Designing a minibinder against a phage nucleoside deoxyribosyltransferase

The target was a nucleoside deoxyribosyltransferase from Caudoviricetes, the tailed phages. The site was a largely helical surface where hydrophobic side chains lay among charged ones. No binding measurements were involved here, and every structure and outcome was a prediction.

The target sequence was: MVELLRKFYIAGPMTGIEGHNFAKFDLFAKELRNQGYDVVSPAEVARTLPGEPGDLPYQDYVRADLKAMLECTDLVLMPGWGASRGAKMELDIAVFLHMRVWKINETFKLVRTQYGDTSVG

The starting binder, 71 residues long, was: MSELDDIIDILAEVHASGPESAAERRRRYREKAEARGNELFLRFLDEAEENPEKFPLFRFPDGDDDDAAAQ

Folding the sequences together gives this model.
Amino acid sequence: MVELLRKFYIAGPMTGIEGHNFAKFDLFAKELRNQGYDVVSPAEVARTLPGEPGDLPYQDYVRADLKAMLECTDLVLMPGWGASRGAKMELDIAVFLHMRVWKINETFKLVRTQYGDTSVG
Amino acid sequence: MSELDDIIDILAEVHASGPESAAERRRRYREKAEARGNELFLRFLDEAEENPEKFPLFRFPDGDDDDAAAQ
Repeated sequence: MVELLRKFYIAGPMTGIEGHNFAKFDLFAKELRNQGYDVVSPAEVARTLPGEPGDLPYQDYVRADLKAMLECTDLVLMPGWGASRGAKMELDIAVFLHMRVWKINETFKLVRTQYGDTSVG
Repeated sequence: MSELDDIIDILAEVHASGPESAAERRRRYREKAEARGNELFLRFLDEAEENPEKFPLFRFPDGDDDDAAAQ
């Protein structure tokens, strides 16, 4: 049996920040991909929806993000995630789904957390 | 799956309605899960209540302990 490839979902502050904090999500996604990881970013998910960012009800963006997260194996918590209702909700779901949970720091180093699947890997 | 789609819809509906206390959020989630007969989400909610240290949004909506406005 071939082990499933890892797919990282990035969680962090977006709502209530100028530009929806897209530049920061883009930066972390670029760096994780440069390190060889497959990555799903809410900023990219939002851009796939019709119209300009913010044109749809906020609920539609949340729904799209959660659907994209369900295709992932790992959650990555950006700096500042603890003040983000959205990131905390996504963390709760990741725990429920037994995803691996990481933090990423400002120097792009991944560290495993106590949350979710804590097995070696 | 329709159960996971229901969970996503409930999460998105409650999250989009704005900030509320953790207790109010738990109440809204459970009410909606019961109304839809979604046993999977009810099990999720039970697990979160039994393991509050693992589910920050359910216990502490902001920060590590309580209301993040406490500073």

The binder's first helix laid Ile8, Leu11, Ala12 and His15 across a target patch that included Val62, Leu66, Leu70, Met89 and Ile93. Its third helix met the target's Phe96, and the following loop made backbone hydrogen bonds to the target's Asp92 before ending in an acidic tail. Each candidate was built on the current lead, the best design so far, and compared with it.

The first candidate carried Ala69Asp, at a tail position with no lasting hold on the target. The edit was predicted to be tolerated, with no gain, and was set aside. The aspartate only grazed the target's Gly82, probably too lightly to matter.

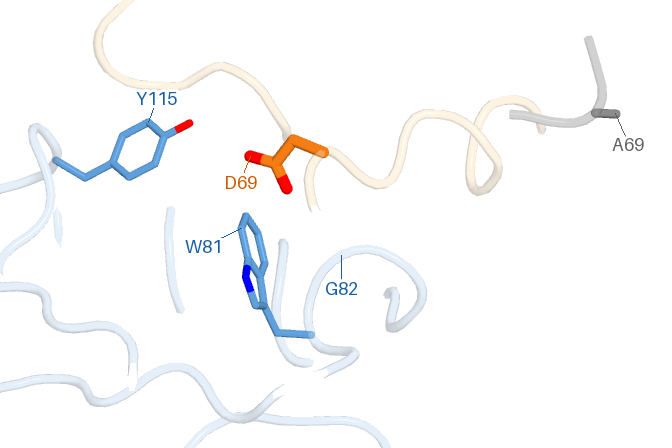
Ala69Asp is shown with the old binder laid onto the new pose, the old side chain in gray, the new in orange, and target residues Trp81, Gly82 and Tyr115 in blue. The close-ups each come from a single predicted structure, whose polar contacts are dashed; the text goes by what most predictions agree on, which may be fewer bonds.

Ile7Met changed a first-helix residue that also lacked a regular partner. It was predicted to improve binding, and this candidate became the current lead. Met7 lay against the target's Phe96, suggesting that the longer, flexible chain reached a ring that isoleucine could not. The binder also gained packing from Leu4 to target Leu70 and from Ala16 to target Tyr58, although Leu11 and Phe44 lost some of theirs.

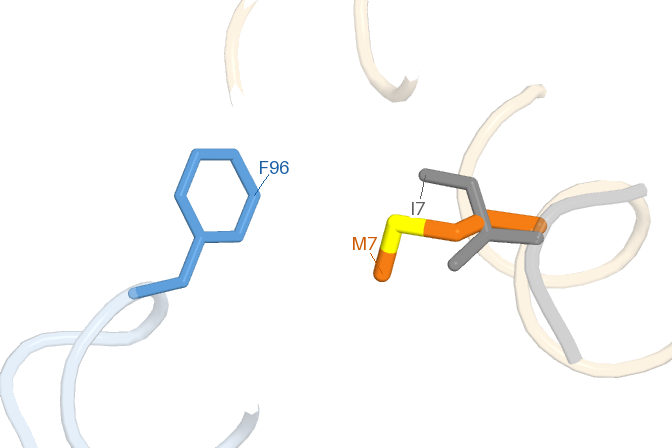
Ile7Met is shown beside the target's Phe96.

Next came Ala16Ser + Glu53Phe + Leu57Pro. Ala16 had rested against the target's Tyr58 and Gln59, Glu53 had skimmed its Tyr115, and the Leu57 backbone had hydrogen-bonded to its Asp92. The combination was expected to hurt and was dropped. The binder shifted, leaving all three new residues in only faint contact. Proline has no amide hydrogen to donate, which could explain the lost bond, though the edits were not tested separately.

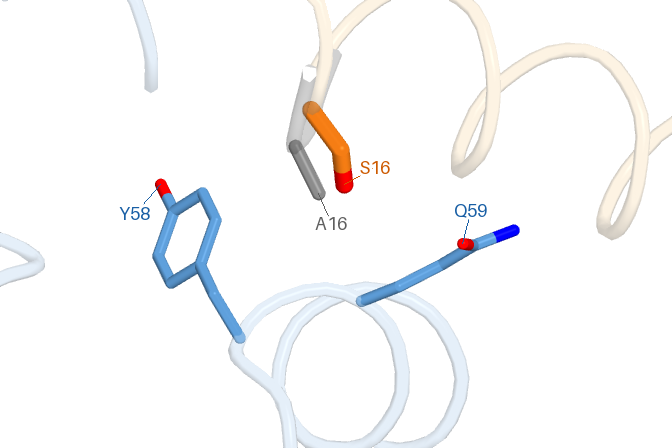
Ala16Ser appears with the target's Tyr58 and Gln59.

In Glu13Val + Asp64Gly + Asp66Glu, the original glutamate had brushed the target's Gln59, while neither tail aspartate had a settled contact. Predicted binding was essentially unchanged, so the current lead stayed. Val13 still brushed Gln59, Gly64 grazed the target's Gly82 and Lys88, and Glu66 remained free, as might be expected of peripheral positions.

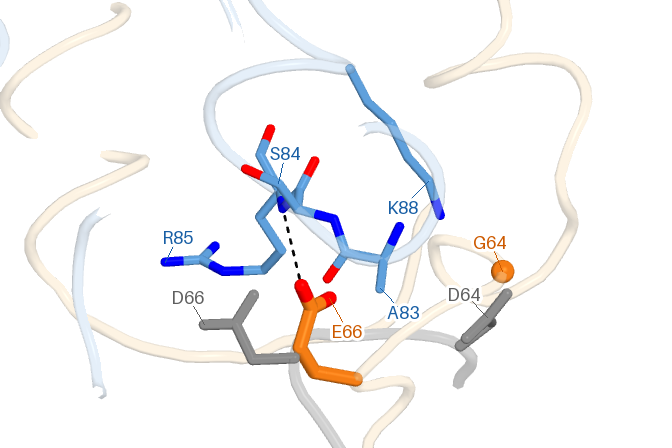
Asp66Glu and Asp64Gly are drawn with the target's Ala83, Ser84, Arg85 and Lys88.

Ala16Leu + Leu40Gln + Asp65Asn altered the alanine against the target's Tyr58 and Gln59, a third-helix leucine against its Phe96, and a tail residue just reaching its Arg85. This set was predicted to impair binding and was discarded. Leu16 and Gln40 kept their partners and Asn65 had none, but the binder moved: Ala12 left the target's Val62 and Arg63, and His15 also left Val62. A bulkier residue 16 may have levered the helix away, and polar glutamine may have suited the aromatic ring less well.

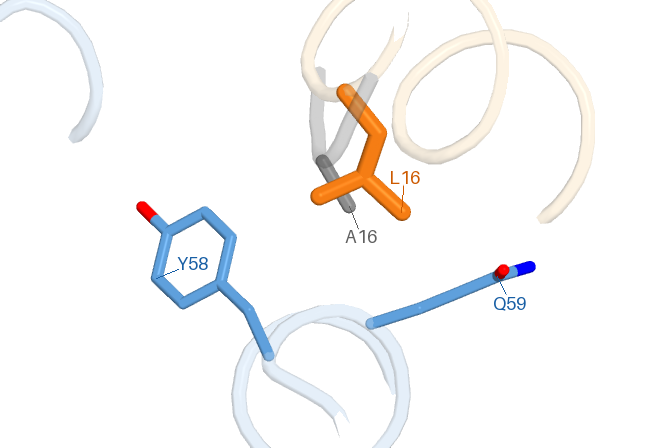
Ala16Leu is shown with the target's Tyr58 and Gln59.

Ala69Asp then returned, now alongside Met7, with the alanine again unengaged. It was predicted to be neutral and was not kept. The aspartate found no partner, although the binder's Phe58 gained packing against the target's Asp92.

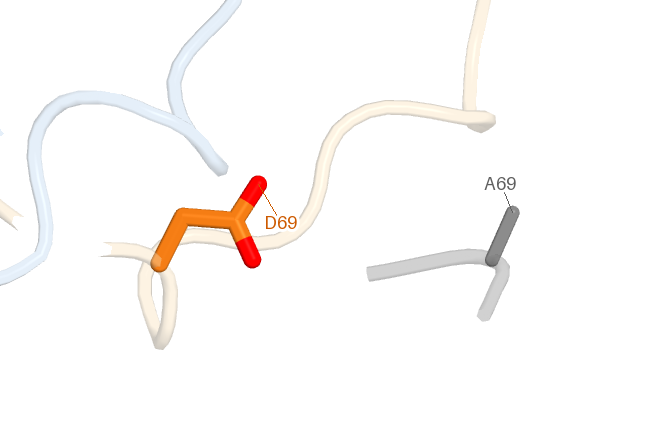
Ala69Asp is shown with the old binder laid onto the new pose and no target residue near enough to draw.

Leu57Tyr changed the loop residue whose backbone bonded to the target's Asp92. The edit was predicted to be advantageous and joined Met7 in the current lead. Tyr57 preserved that bond while packing against the target's Lys88, Met89 and Asp92. Its broad ring probably covered the methionine and the hydrocarbon stem of the lysine better than leucine had. Nearby, the binder's Phe44, Pro56 and Phe58 gained packing too.

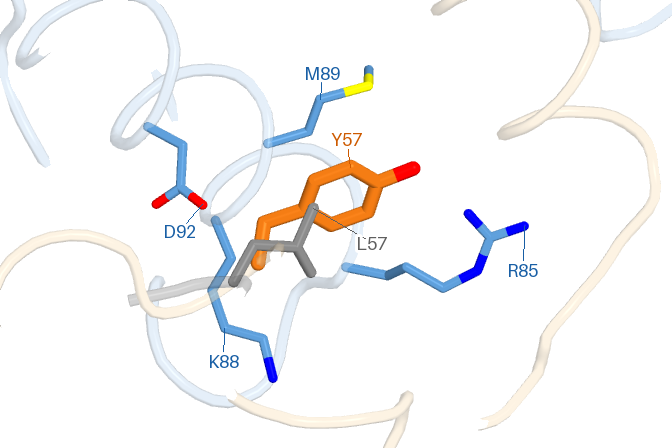
Leu57Tyr appears among the target's Arg85, Lys88, Met89 and Asp92.

Leu11Tyr made the same substitution in the first helix, where leucine had nestled against the target's Met89 and Ile93. Here it was expected to hurt, and leucine stayed. Tyr11 retained both partners, but Leu4 lost the target's Leu70, and Phe44 lost its Asp92 and Ile93. The larger, hydroxyl-bearing ring may have fitted this hydrophobic spot only by displacing other parts of the binder.

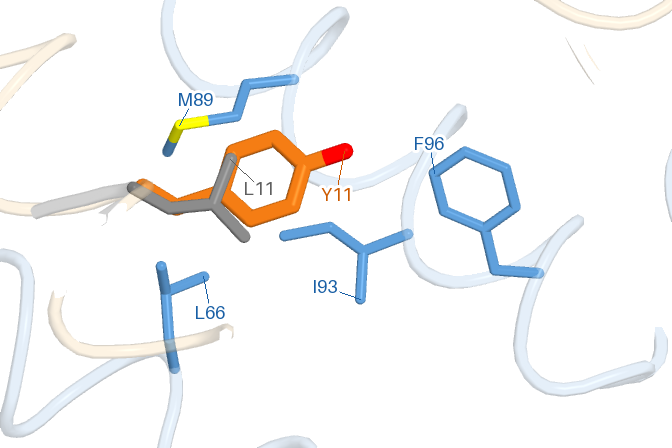
Leu11Tyr is drawn with the target's Leu66, Met89, Ile93 and Phe96.

Ala68Asp replaced another tail alanine without a stable contact. It was expected neither to help nor to hurt, and the current lead was unchanged. Asp68 lay against the target's Arg85, but no salt bridge appeared despite their opposite charges.

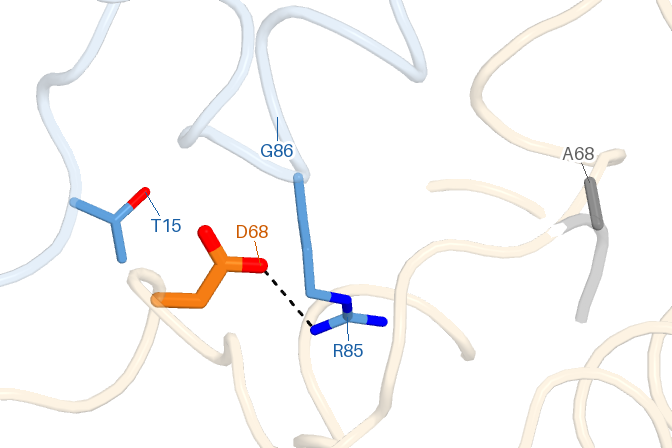
Ala68Asp is shown with the target's Thr15, Arg85 and Gly86, the old binder laid onto the new pose.

With Phe58Leu, the edit fell on a loop residue that both leaned on the target's Asp92 and bonded to it through the backbone. Leucine was predicted to be tolerated but was not adopted. The packing disappeared and the hydrogen bond survived, suggesting that the backbone mattered more here than the ring.

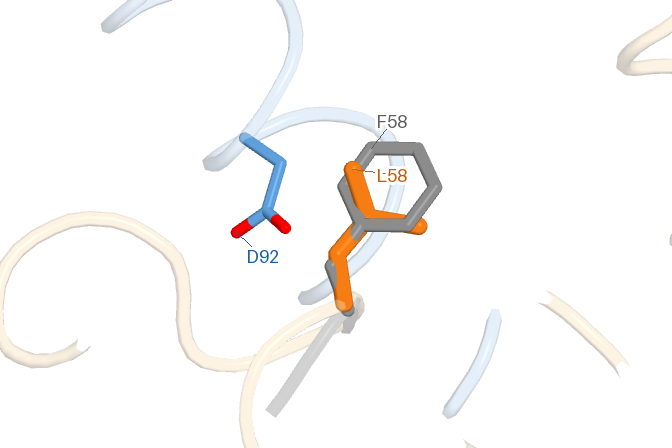
Phe58Leu appears beside the target's Asp92.

His15Tyr + Tyr57Asp + Asp66Gln followed. His15 had hydrogen-bonded to the target's Tyr58 and Arg85 and also packed against its Val62 and Met89. Tyr57 had covered the target's Lys88, Met89 and Asp92, while Asp66 had been free. The candidate was predicted to be severely damaging and was rejected. Tyr15 kept the packing but traded histidine's hydrogen bonds for bonding to the backbone of target Gly86, and Gln66 stayed free. Asp57 kept its backbone bond, yet lost Met89 and put a negative charge beside Asp92, whose bond to the binder's Phe58 vanished. Repulsion was a plausible cause, though the histidine's loss may have contributed.

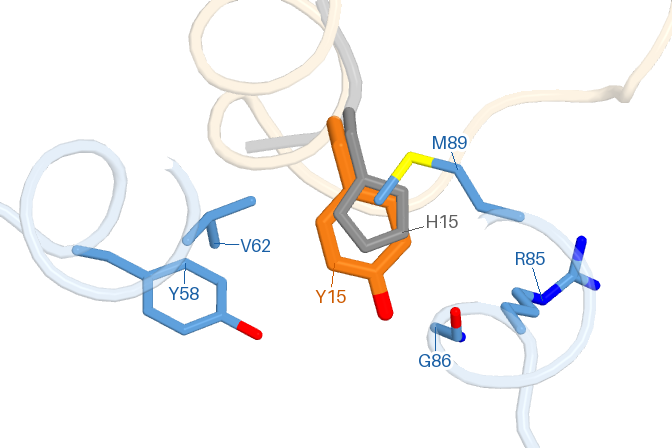
His15Tyr is shown among the target's Tyr58, Val62, Arg85, Gly86 and Met89.

Phe55Tyr + Tyr57Leu + Asp62Glu involved the same loop tyrosine, a phenylalanine against the target's Asp92, Val95 and Phe96, and an aspartate salt-bridged to its Arg85. Together the edits were predicted to impair binding, and none was retained. Tyr55 kept its partners, but Leu57 lost the packing against the target's Lys88 and Asp92, and Glu62 lost the salt bridge. Undoing the earlier gain at position 57 probably accounted for some of the decline.

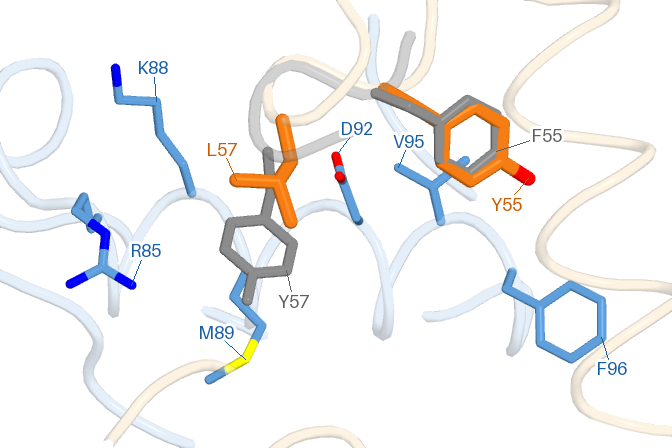
Tyr57Leu and Phe55Tyr are drawn with the target's Arg85, Lys88, Met89, Asp92, Val95 and Phe96.

Phe41Ala + Ala68Asp + Ala69Asp changed one third-helix residue and two in the tail, none consistently touching the target. This combination was expected to help, and all three edits entered the current lead. Of the new residues, only Asp68 even grazed the target, at Ala83. Elsewhere, Met7 renewed its contact with target Phe96 and Tyr57 reached target Arg85, while Phe58 stopped packing against target Asp92. The edited residues' own contacts did not explain the result. Each aspartate had been neutral alone, but Phe41Ala was never isolated, so the credit belonged to the set.

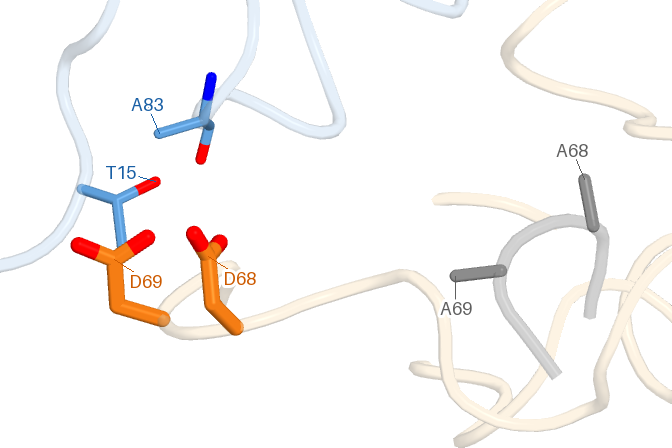
Ala68Asp and Ala69Asp appear with the target's Thr15 and Ala83, the old binder laid onto the new pose.

Asp5Glu lengthened a first-helix side chain in glancing contact with the target's Lys67 and Leu70. Predicted binding held level, and the edit was left out. Glu5 only skimmed Leu70, while the binder's Leu4 picked up target Leu97. Keeping the same charge at the rim apparently changed little.

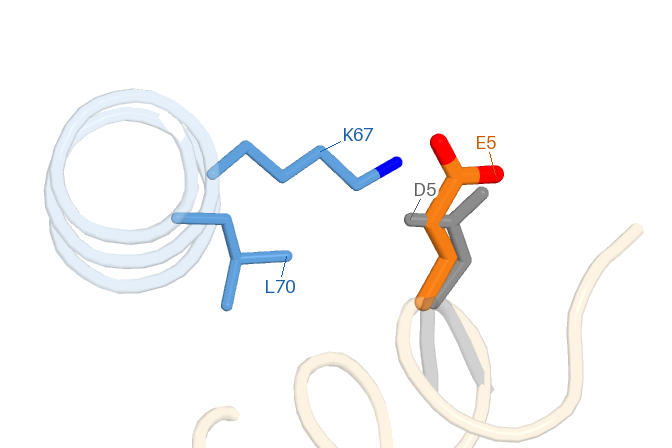
Asp5Glu is shown near the target's Lys67 and Leu70.

In Ile8Val + Lys54Leu + Phe58Leu, the isoleucine had sat against the target's Leu66 and Leu70, the lysine had brushed its Asp92, Val95 and Tyr115, and the phenylalanine's backbone had bonded to Asp92. The set was predicted to be damaging and was not carried forward. Yet Val8 kept both leucines and added target Lys67, Leu54 settled against Tyr115, and Leu58 kept its bond, so the contacts offered no clear reason. Since Phe58Leu had been tolerated earlier, the smaller valine or the lost lysine seemed likelier causes.

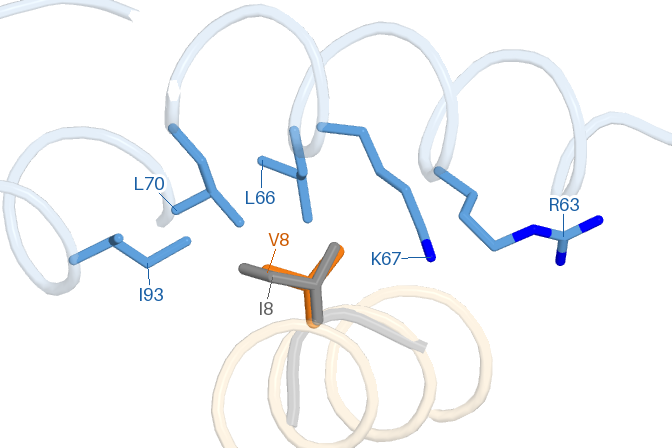
Ile8Val is drawn with the target's Arg63, Leu66, Lys67, Leu70 and Ile93.

Phe44Leu replaced a third-helix ring lying against the target's Asp92, Ile93 and Phe96. It was predicted to be tolerated, without displacing the current lead. Leu44 held only Phe96, but the binder's Arg43 now met that ring too, perhaps compensating.

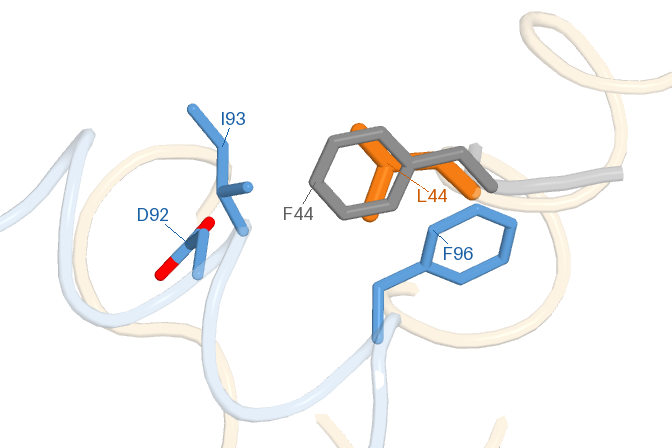
Phe44Leu appears with the target's Asp92, Ile93 and Phe96.

The best design overall therefore carried Ile7Met + Phe41Ala + Leu57Tyr + Ala68Asp + Ala69Asp. It was predicted to bind far better than the starting design, and its interface was modelled with confidence.

Its sequence was: MSELDDMIDILAEVHASGPESAAERRRRYREKAEARGNELALRFLDEAEENPEKFPYFRFPDGDDDDDDAQ

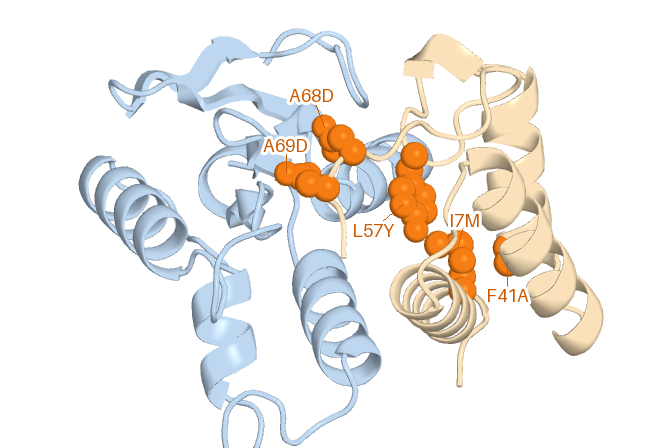
The whole final complex is shown with the target in pale blue, the binder in pale orange, and side chains that differ from the start as orange spheres.

What, then, did this target want? The predictions favored a first helix with aliphatic side chains at binder positions 4, 8 and 11, covering the target's Leu66, Leu70 and Ile93, and methionine at 7 reaching its Phe96. Small alanines at 12 and 16 accompanied His15, which spanned the target's Tyr58, Val62, Arg85 and Met89. The binder's Leu40, Phe44, Glu47 and Phe55 also gathered around Phe96, with leucine an acceptable substitute at 44.

In the binder's loop, the predictions favored tyrosine at 57, spread over the target's Arg85, Lys88 and Met89, with Pro56 packed alongside and the backbone at 57 and 58 bonded to the target's Asp92. They disfavored tyrosine at binder position 11. On the weaker evidence of combined edits, they also argued against proline or a negative charge at 57, and against replacing Ile8, His15 or Ala16. Single acidic additions to the tail offered no predicted benefit, and aspartates at 68 and 69 were favored only together with alanine at 41.